Scientist: The target is the head-tail adaptor protein from Rhodobacterales: MNAFATAMNMIFTDPNMAMDAIWFTGGTGPGVAIRVIRKSSDEITPFGAGRIQSETTQIDARVADMPTPASGDQIRIGQEDFILQGDPKLDRERLIWTLNTRTP

The starting binder is a nanobody, numbered sequentially along its chain: QVQLVESGGGLVQAGGSLRLSCAASGFTSNRRMTYWYRQAPGKEREWVAAIFLSTGSTRYADSVKGRFTISRDNAKNTVYLQMNSLKPEDTAVYYCNVSAPSPYGPPENYWGQGTQVTVSA

The two are predicted to dock like this:
């Protein structure tokens, strides 16, 4: 296992750097436990002369935990739900997904 | 060594209640899903309920919503399935199943031996 893979596994197993989540393929069914890193950002959408603020969240997950992410899947972190939007992005080492999400 | 031991099955009249238990040993954390599945004679195994032990988050199959409740006692490493308003259609072998993320490979997966539930008309 190379140093990048070792470092990523340490980060995702660290209780302070990553968190527990549940992945629901297609938003239904029993769910699968995964480890994620949450990266929240506010997205501001222009509307006329003003702006409409919408909440978006990027979530990183290991490929080993989440081999087949797809748009429309759901992730629950604690009491919050997130819906995957668009195509998941794979890192250069093919070990980590970056997932764009919105609240339901 | 991981062990899952189901108990609480038996014979009950329609409209009655049973509580199943799944006692787990050999796990090092509560970062795992525990599921109940059931299989009736001549049918495919079907998912019934799920709980994530870390947070207590729960999910249910439509056929049991409002009648069955999954719960946990993390101090005893035990998950329960409270089955109320039982119907003859609930007759099945009920299985406990655990799945958890692994640090370095595919998710771990474990099954119990099953416990028979029989609901008479």

All structures and binding effects here come from computed models of the complex, not from measurements.

Does Y35F help or harm binding?

Colleague: It is predicted to harm it greatly. In the binder's CDR1, Y35 rests against target P30 and hydrogen-bonds to the backbone of G31. With phenylalanine, no reliable binding mode emerges. Only the hydroxyl is removed, which suggests that this hydrogen bond helps anchor the binder.

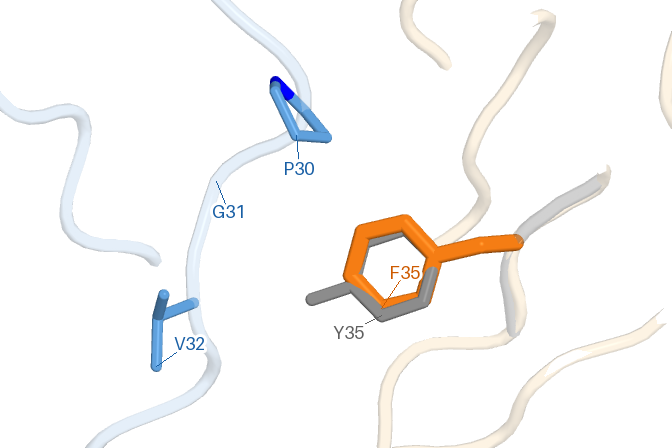
Y35F overlaid on the earlier pose, with the old side chain gray, the new one orange and target P30, G31 and V32 blue. In every panel, a dashed line is a polar contact in that particular model; the text follows the consensus of the predictions, so the two can differ.

Scientist: Does M33H improve affinity?

Colleague: No, predicted affinity drops sharply. M33 in CDR1 lies against target I22 and A33, and the histidine design cannot be placed with confidence. A flexible, nonpolar methionine probably suits that hydrophobic patch better than a rigid, polar ring.

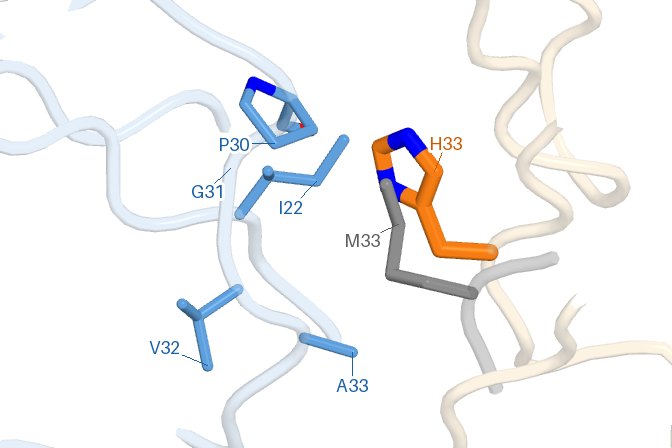
M33H beside target I22, V32 and A33.

Scientist: What's R59F likely to do to binding?

Colleague: It is expected to diminish it substantially. R59 in CDR2 touches target F24 and hydrogen-bonds to the G27 and G29 backbone. Phenylalanine meets target I22 and F24 but cannot make those bonds. Binder R31 and P101 gain contacts, while M33 and S57 lose some. Arginine's bonding seems to outweigh any repulsion from nearby target R76.

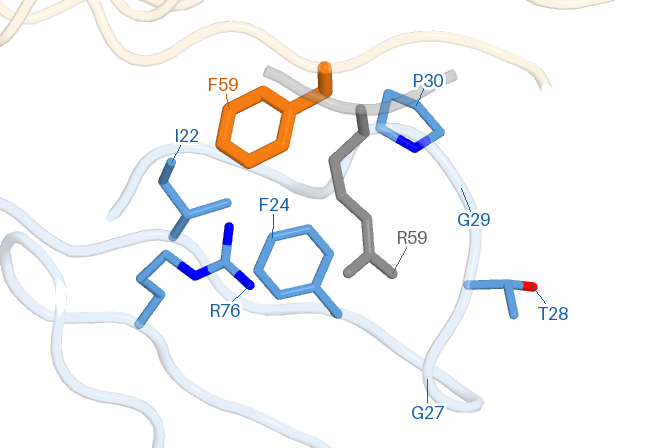
R59F among target I22, F24, G27, G29 and R76.

Scientist: Give a verdict on R59L: tighter, looser or the same?

Colleague: Much looser, by prediction. No dependable pose remains. Leucine, like phenylalanine, removes the positive charge near target R76 but offers the target's glycine loop no side-chain donor, again suggesting that those backbone bonds matter.

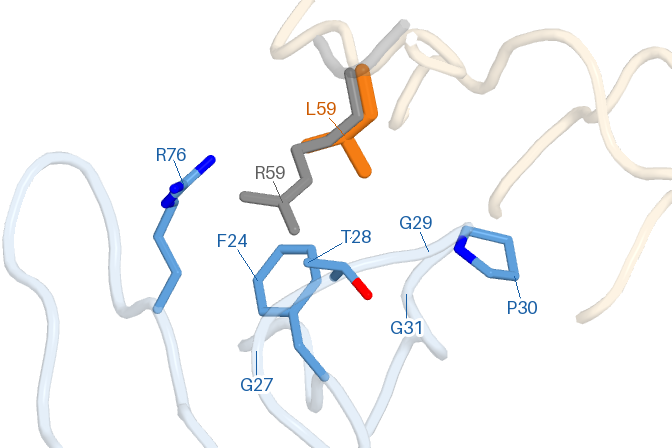
R59L near target F24, G27, G29 and R76.

Scientist: Is Y35W/Y104K likely to hurt the interaction?

Colleague: Yes, badly, in the model. The binder docks differently: W35 meets target A7 and M10 instead of P30 and G31. In CDR3, Y104's packing against target M1 and N9 gives way to a lysine that only grazes K39 and Q58. Neither substitution can be blamed separately.

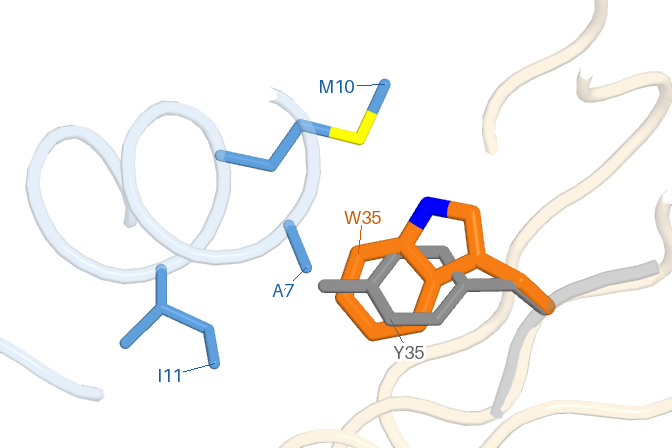
Y35W near target A7, M10 and I11, with the old binder overlaid on the new pose.

Scientist: Suppose R31L/S54H were present. Would this be a poorer binder?

Colleague: Yes, a far poorer one is predicted. R31 in CDR1 leans on target D20, and S54 in CDR2 hydrogen-bonds to it. With both replaced, the binder finds no convincing placement. Disturbing the contacts around D20 is a plausible cause, though either substitution could be responsible.

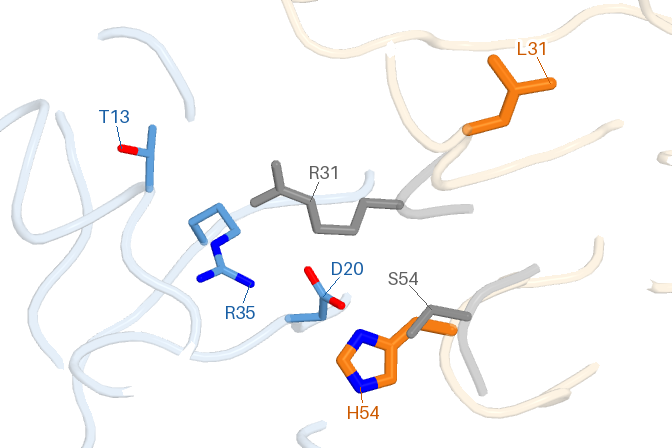
R31L/S54H overlaid on the earlier pose, near target T13, D20 and R35.

Scientist: Tell me plainly whether A50F helps or harms.

Colleague: It helps predicted binding. A50 in CDR2 reaches only target P30, whereas phenylalanine also covers I22 and F24, probably filling spare room over that hydrophobic surface. Binder R59 exchanges its bond to target G29 for one to Q74, and binder Y104 leaves target M1. The A50F design replaces the starting sequence as the incumbent.

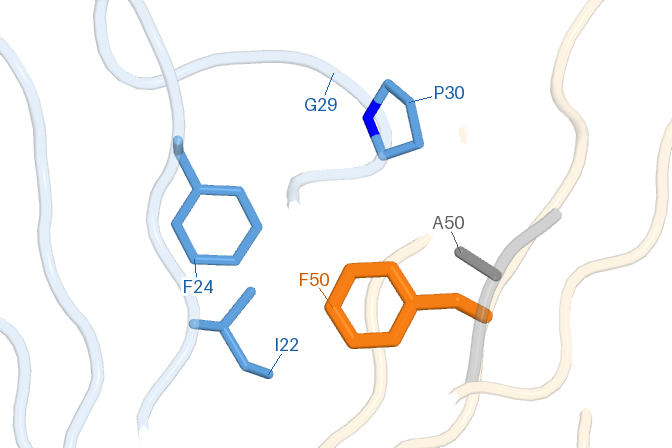
A50F with target I22, F24, G29 and P30.

Scientist: Does adding Y35F/S57K improve the incumbent's affinity?

Colleague: No, computed affinity falls steeply, and the pose becomes uncertain. The binder again loses the hydroxyl that bonds to target G31, already very costly alone in the starting design. In CDR2, S57 hydrogen-bonds to target R76, which lysine might repel, but that effect isn't isolated.

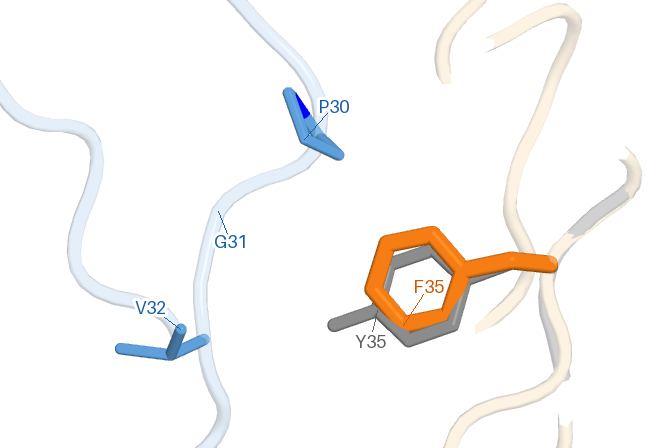
Y35F overlaid on the earlier pose, beside target P30, G31 and V32.

Scientist: What's R31H/P101L likely to do?

Colleague: It is expected to enhance binding. Binder R31 touches target D20 and the like-charged R35, while the mostly neutral histidine stays against D20 and hydrogen-bonds to it. In CDR3, P101 has no consistent contact in the incumbent, but leucine lies along target A33, I34 and R35. Binder F52 also gains target A21, and binder R59 regains target G29. Reduced repulsion and added packing may both contribute. These substitutions join A50F in the new incumbent.

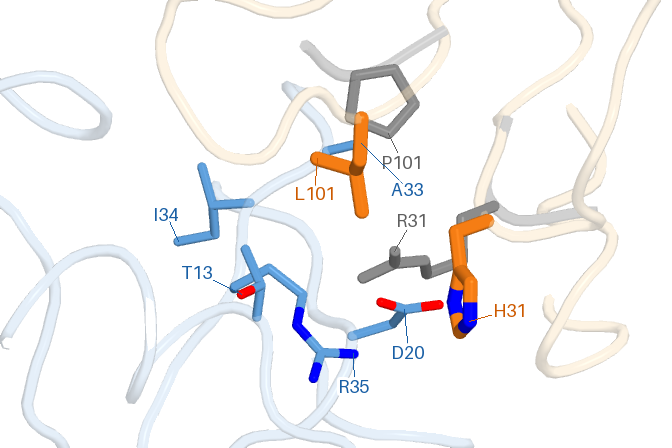
R31H/P101L with target D20, A33, I34 and R35.

Scientist: Your verdict on H31R/F50A: tighter, looser or the same?

Colleague: Far looser, as modelled. Binder R31 forms a salt bridge with target D20 but sits near the positive R35 again, and binder A50 retains only target P30. The pose shifts, separating binder F52 from target A21 and binder T55 from target G78 and Q79. L101 apparently cannot sustain the improvement by itself.

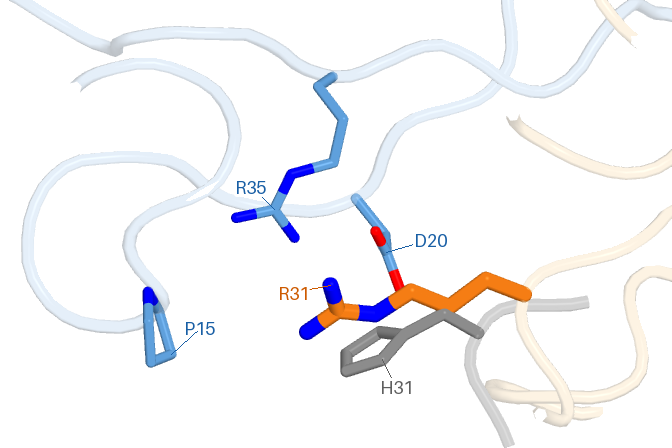
H31R near target P15, D20 and R35.

Scientist: Is G56Q/S57Y likely to hurt the interaction?

Colleague: Yes, it is predicted to hurt. In CDR2, G56 only brushes target Q79, and glutamine finds no lasting partner. Y57 packs against target I22 and R76, replacing serine's hydrogen bond to R76. CDR3 gains backbone bonds, but binder T55 and T58 lose their hold on target G78, Q79 and R76. This stretch of CDR2 may fit best with small residues.

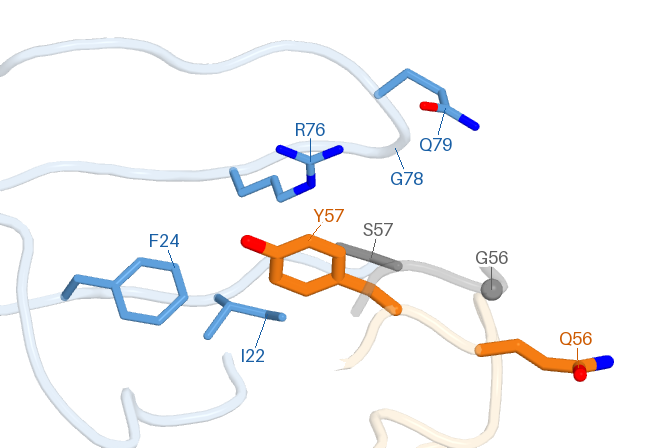
G56Q/S57Y beside target I22, R76, G78 and Q79.

Scientist: Suppose the incumbent carried H31N/S54L. Would it bind more poorly?

Colleague: Yes, much more poorly, by prediction. Binder H31 and S54 both hydrogen-bond to target D20, and this design has no trustworthy pose. Asparagine could still donate a bond, whereas leucine would put a nonpolar group beside the carboxylate, but their effects can't be separated.

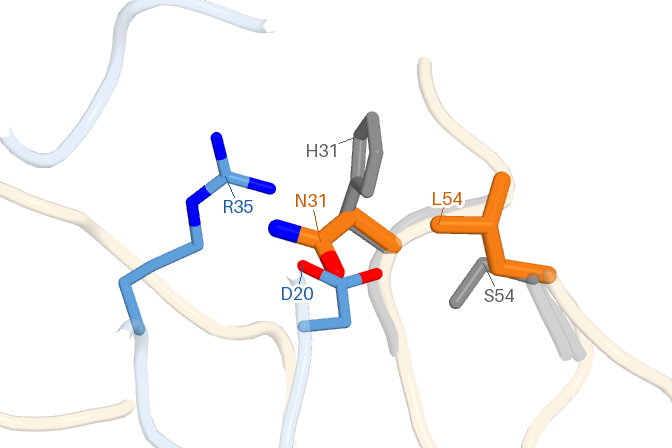
H31N/S54L overlaid on the earlier pose, near target D20 and R35.

Scientist: Does L101R help or harm?

Colleague: It harms modelled binding. Arginine makes a salt bridge with target D65 but gives up leucine's packing along A33, I34 and R35. Binder H31 and S54 gain packing, while F52 and R59 lose contacts. The charge pair seems a poor trade for nonpolar contact with that strand.

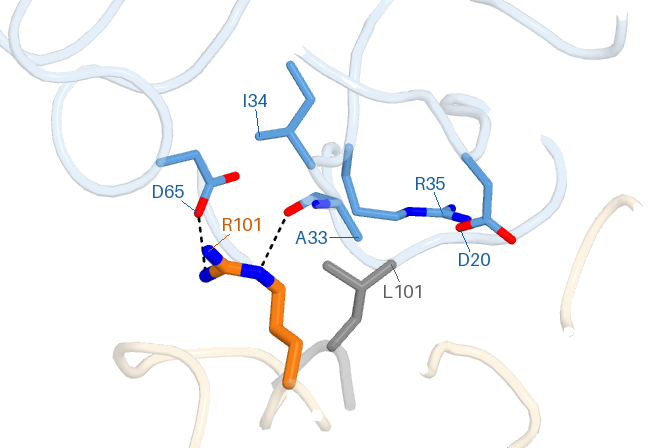
L101R with target A33, I34, R35 and D65.

Scientist: Does S99Q improve affinity?

Colleague: No, predicted affinity is about steady. S99 in CDR3 has no stable partner, while glutamine reaches target V32 and hydrogen-bonds to the A33 backbone. The contacts don't explain why this brings no gain, and the incumbent keeps serine.

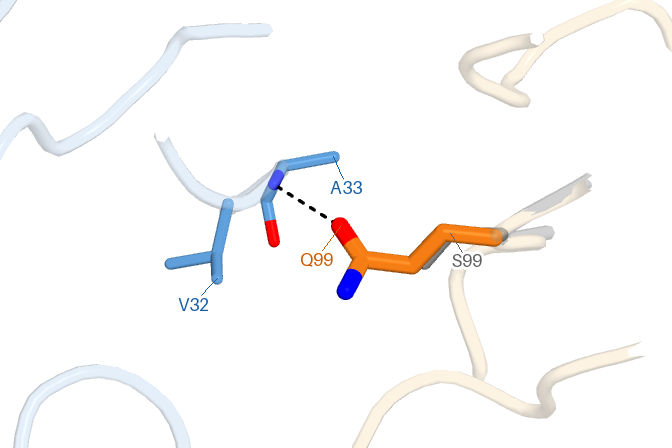
S99Q beside target V32 and A33.

Scientist: What's F50Y/S54R likely to do to binding?

Colleague: Diminish it greatly, the prediction says. Y50 keeps phenylalanine's contacts with target I22, F24 and P30, and R54 replaces serine's hydrogen bond to target D20 with a salt bridge. However, binder F52 loses target A21 and binder T55 loses target G78 and Q79, suggesting that CDR2 sits less snugly.

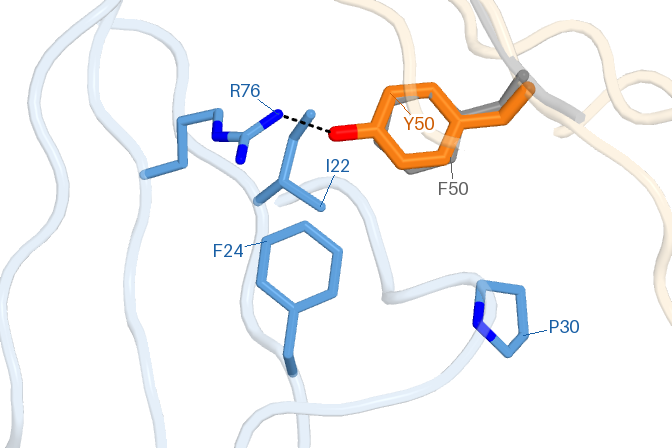
F50Y with target I22, F24, P30 and R76.

Scientist: And S54R alone: tighter, looser or the same?

Colleague: Much looser in the model. The same salt bridge to target D20 forms, and binder F52 and T55 lose the same contacts, so S54R is enough to cause those losses. Arginine's charge suits D20, but its bulk probably displaces the neighbouring loop residues.

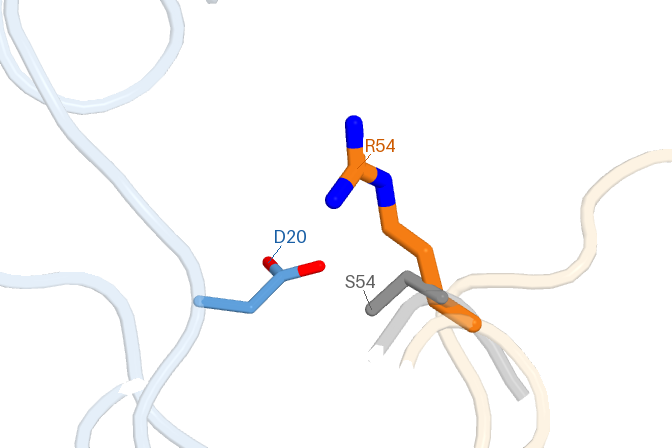
S54R beside target D20.

Scientist: Is G56L likely to hurt the interaction?

Colleague: No, it is expected to stay about the same. Like glycine, leucine only skims target Q79, and it isn't carried forward. Binder position 56 evidently tolerates some bulk, which hints, without proving it, that tyrosine is the greater burden in G56Q/S57Y.

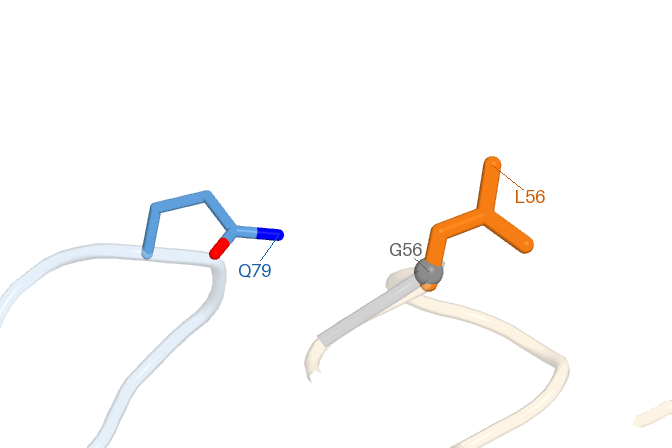
G56L beside target Q79.

Scientist: Suppose F50Y were present alone. Would the binder be poorer?

Colleague: Yes, it is predicted to be poorer. Tyrosine still covers target I22, F24 and P30, and even adds a hydrogen bond to R76, so the contacts don't account for the decline. Stripping water from the hydroxyl may cost more than the bond repays.

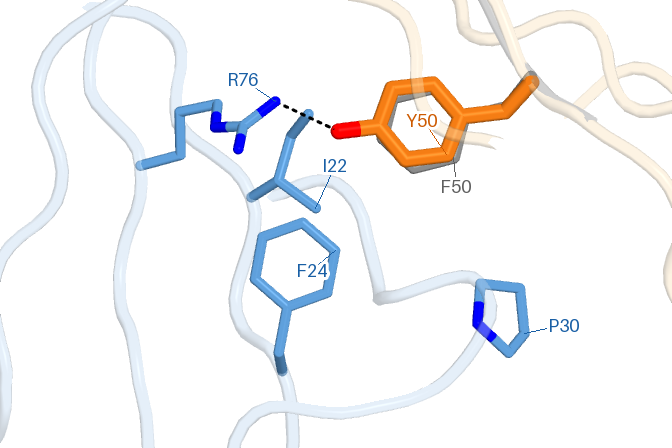
F50Y among target I22, F24, P30 and R76.

Scientist: Which design is best overall?

Colleague: The incumbent, carrying R31H/A50F/P101L. It is predicted to bind far better than the starting design, with moderate confidence in its modelled interface.

Its sequence is: QVQLVESGGGLVQAGGSLRLSCAASGFTSNHRMTYWYRQAPGKEREWVAFIFLSTGSTRYADSVKGRFTISRDNAKNTVYLQMNSLKPEDTAVYYCNVSALSPYGPPENYWGQGTQVTVSA

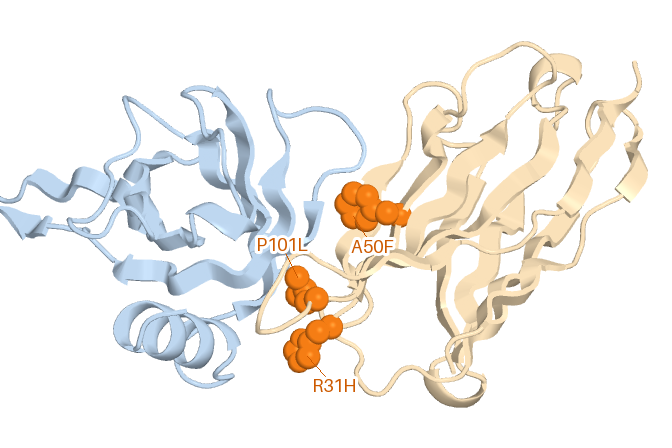
The whole final complex, with the target pale blue, the binder pale orange and the R31H/A50F/P101L side chains as orange spheres.

Scientist: What does this target want from a binder?

Colleague: The predictions favor nonpolar cover over target I22, F24, P30 and A33, supplied by binder M33, F50, F52 and framework W47. Phenylalanine is preferred to alanine or tyrosine at position 50. Binder L101 extends that cover along the target strand to R35, and fares better there than arginine.

Around this patch, they favor well-placed hydrogen bonds. Binder Y35 offers its hydroxyl to the backbone of target G31, and binder R59 reaches the backbone of target G27 and G29. Target D20 is met by binder H31 and a small, polar S54, although histidine's benefit is never separated from that of other substitutions. Binder T55, S57 and T58 hold the target region from R76 to Q79.

They disfavor removing the binder's hydroxyl at 35, or placing histidine at 33, hydrophobic residues at 59 or, apparently, bulk at 54. Positions 56 and 99 look more forgiving. An added salt bridge or hydrogen bond does not ensure better predicted binding, especially when existing packing is lost in exchange.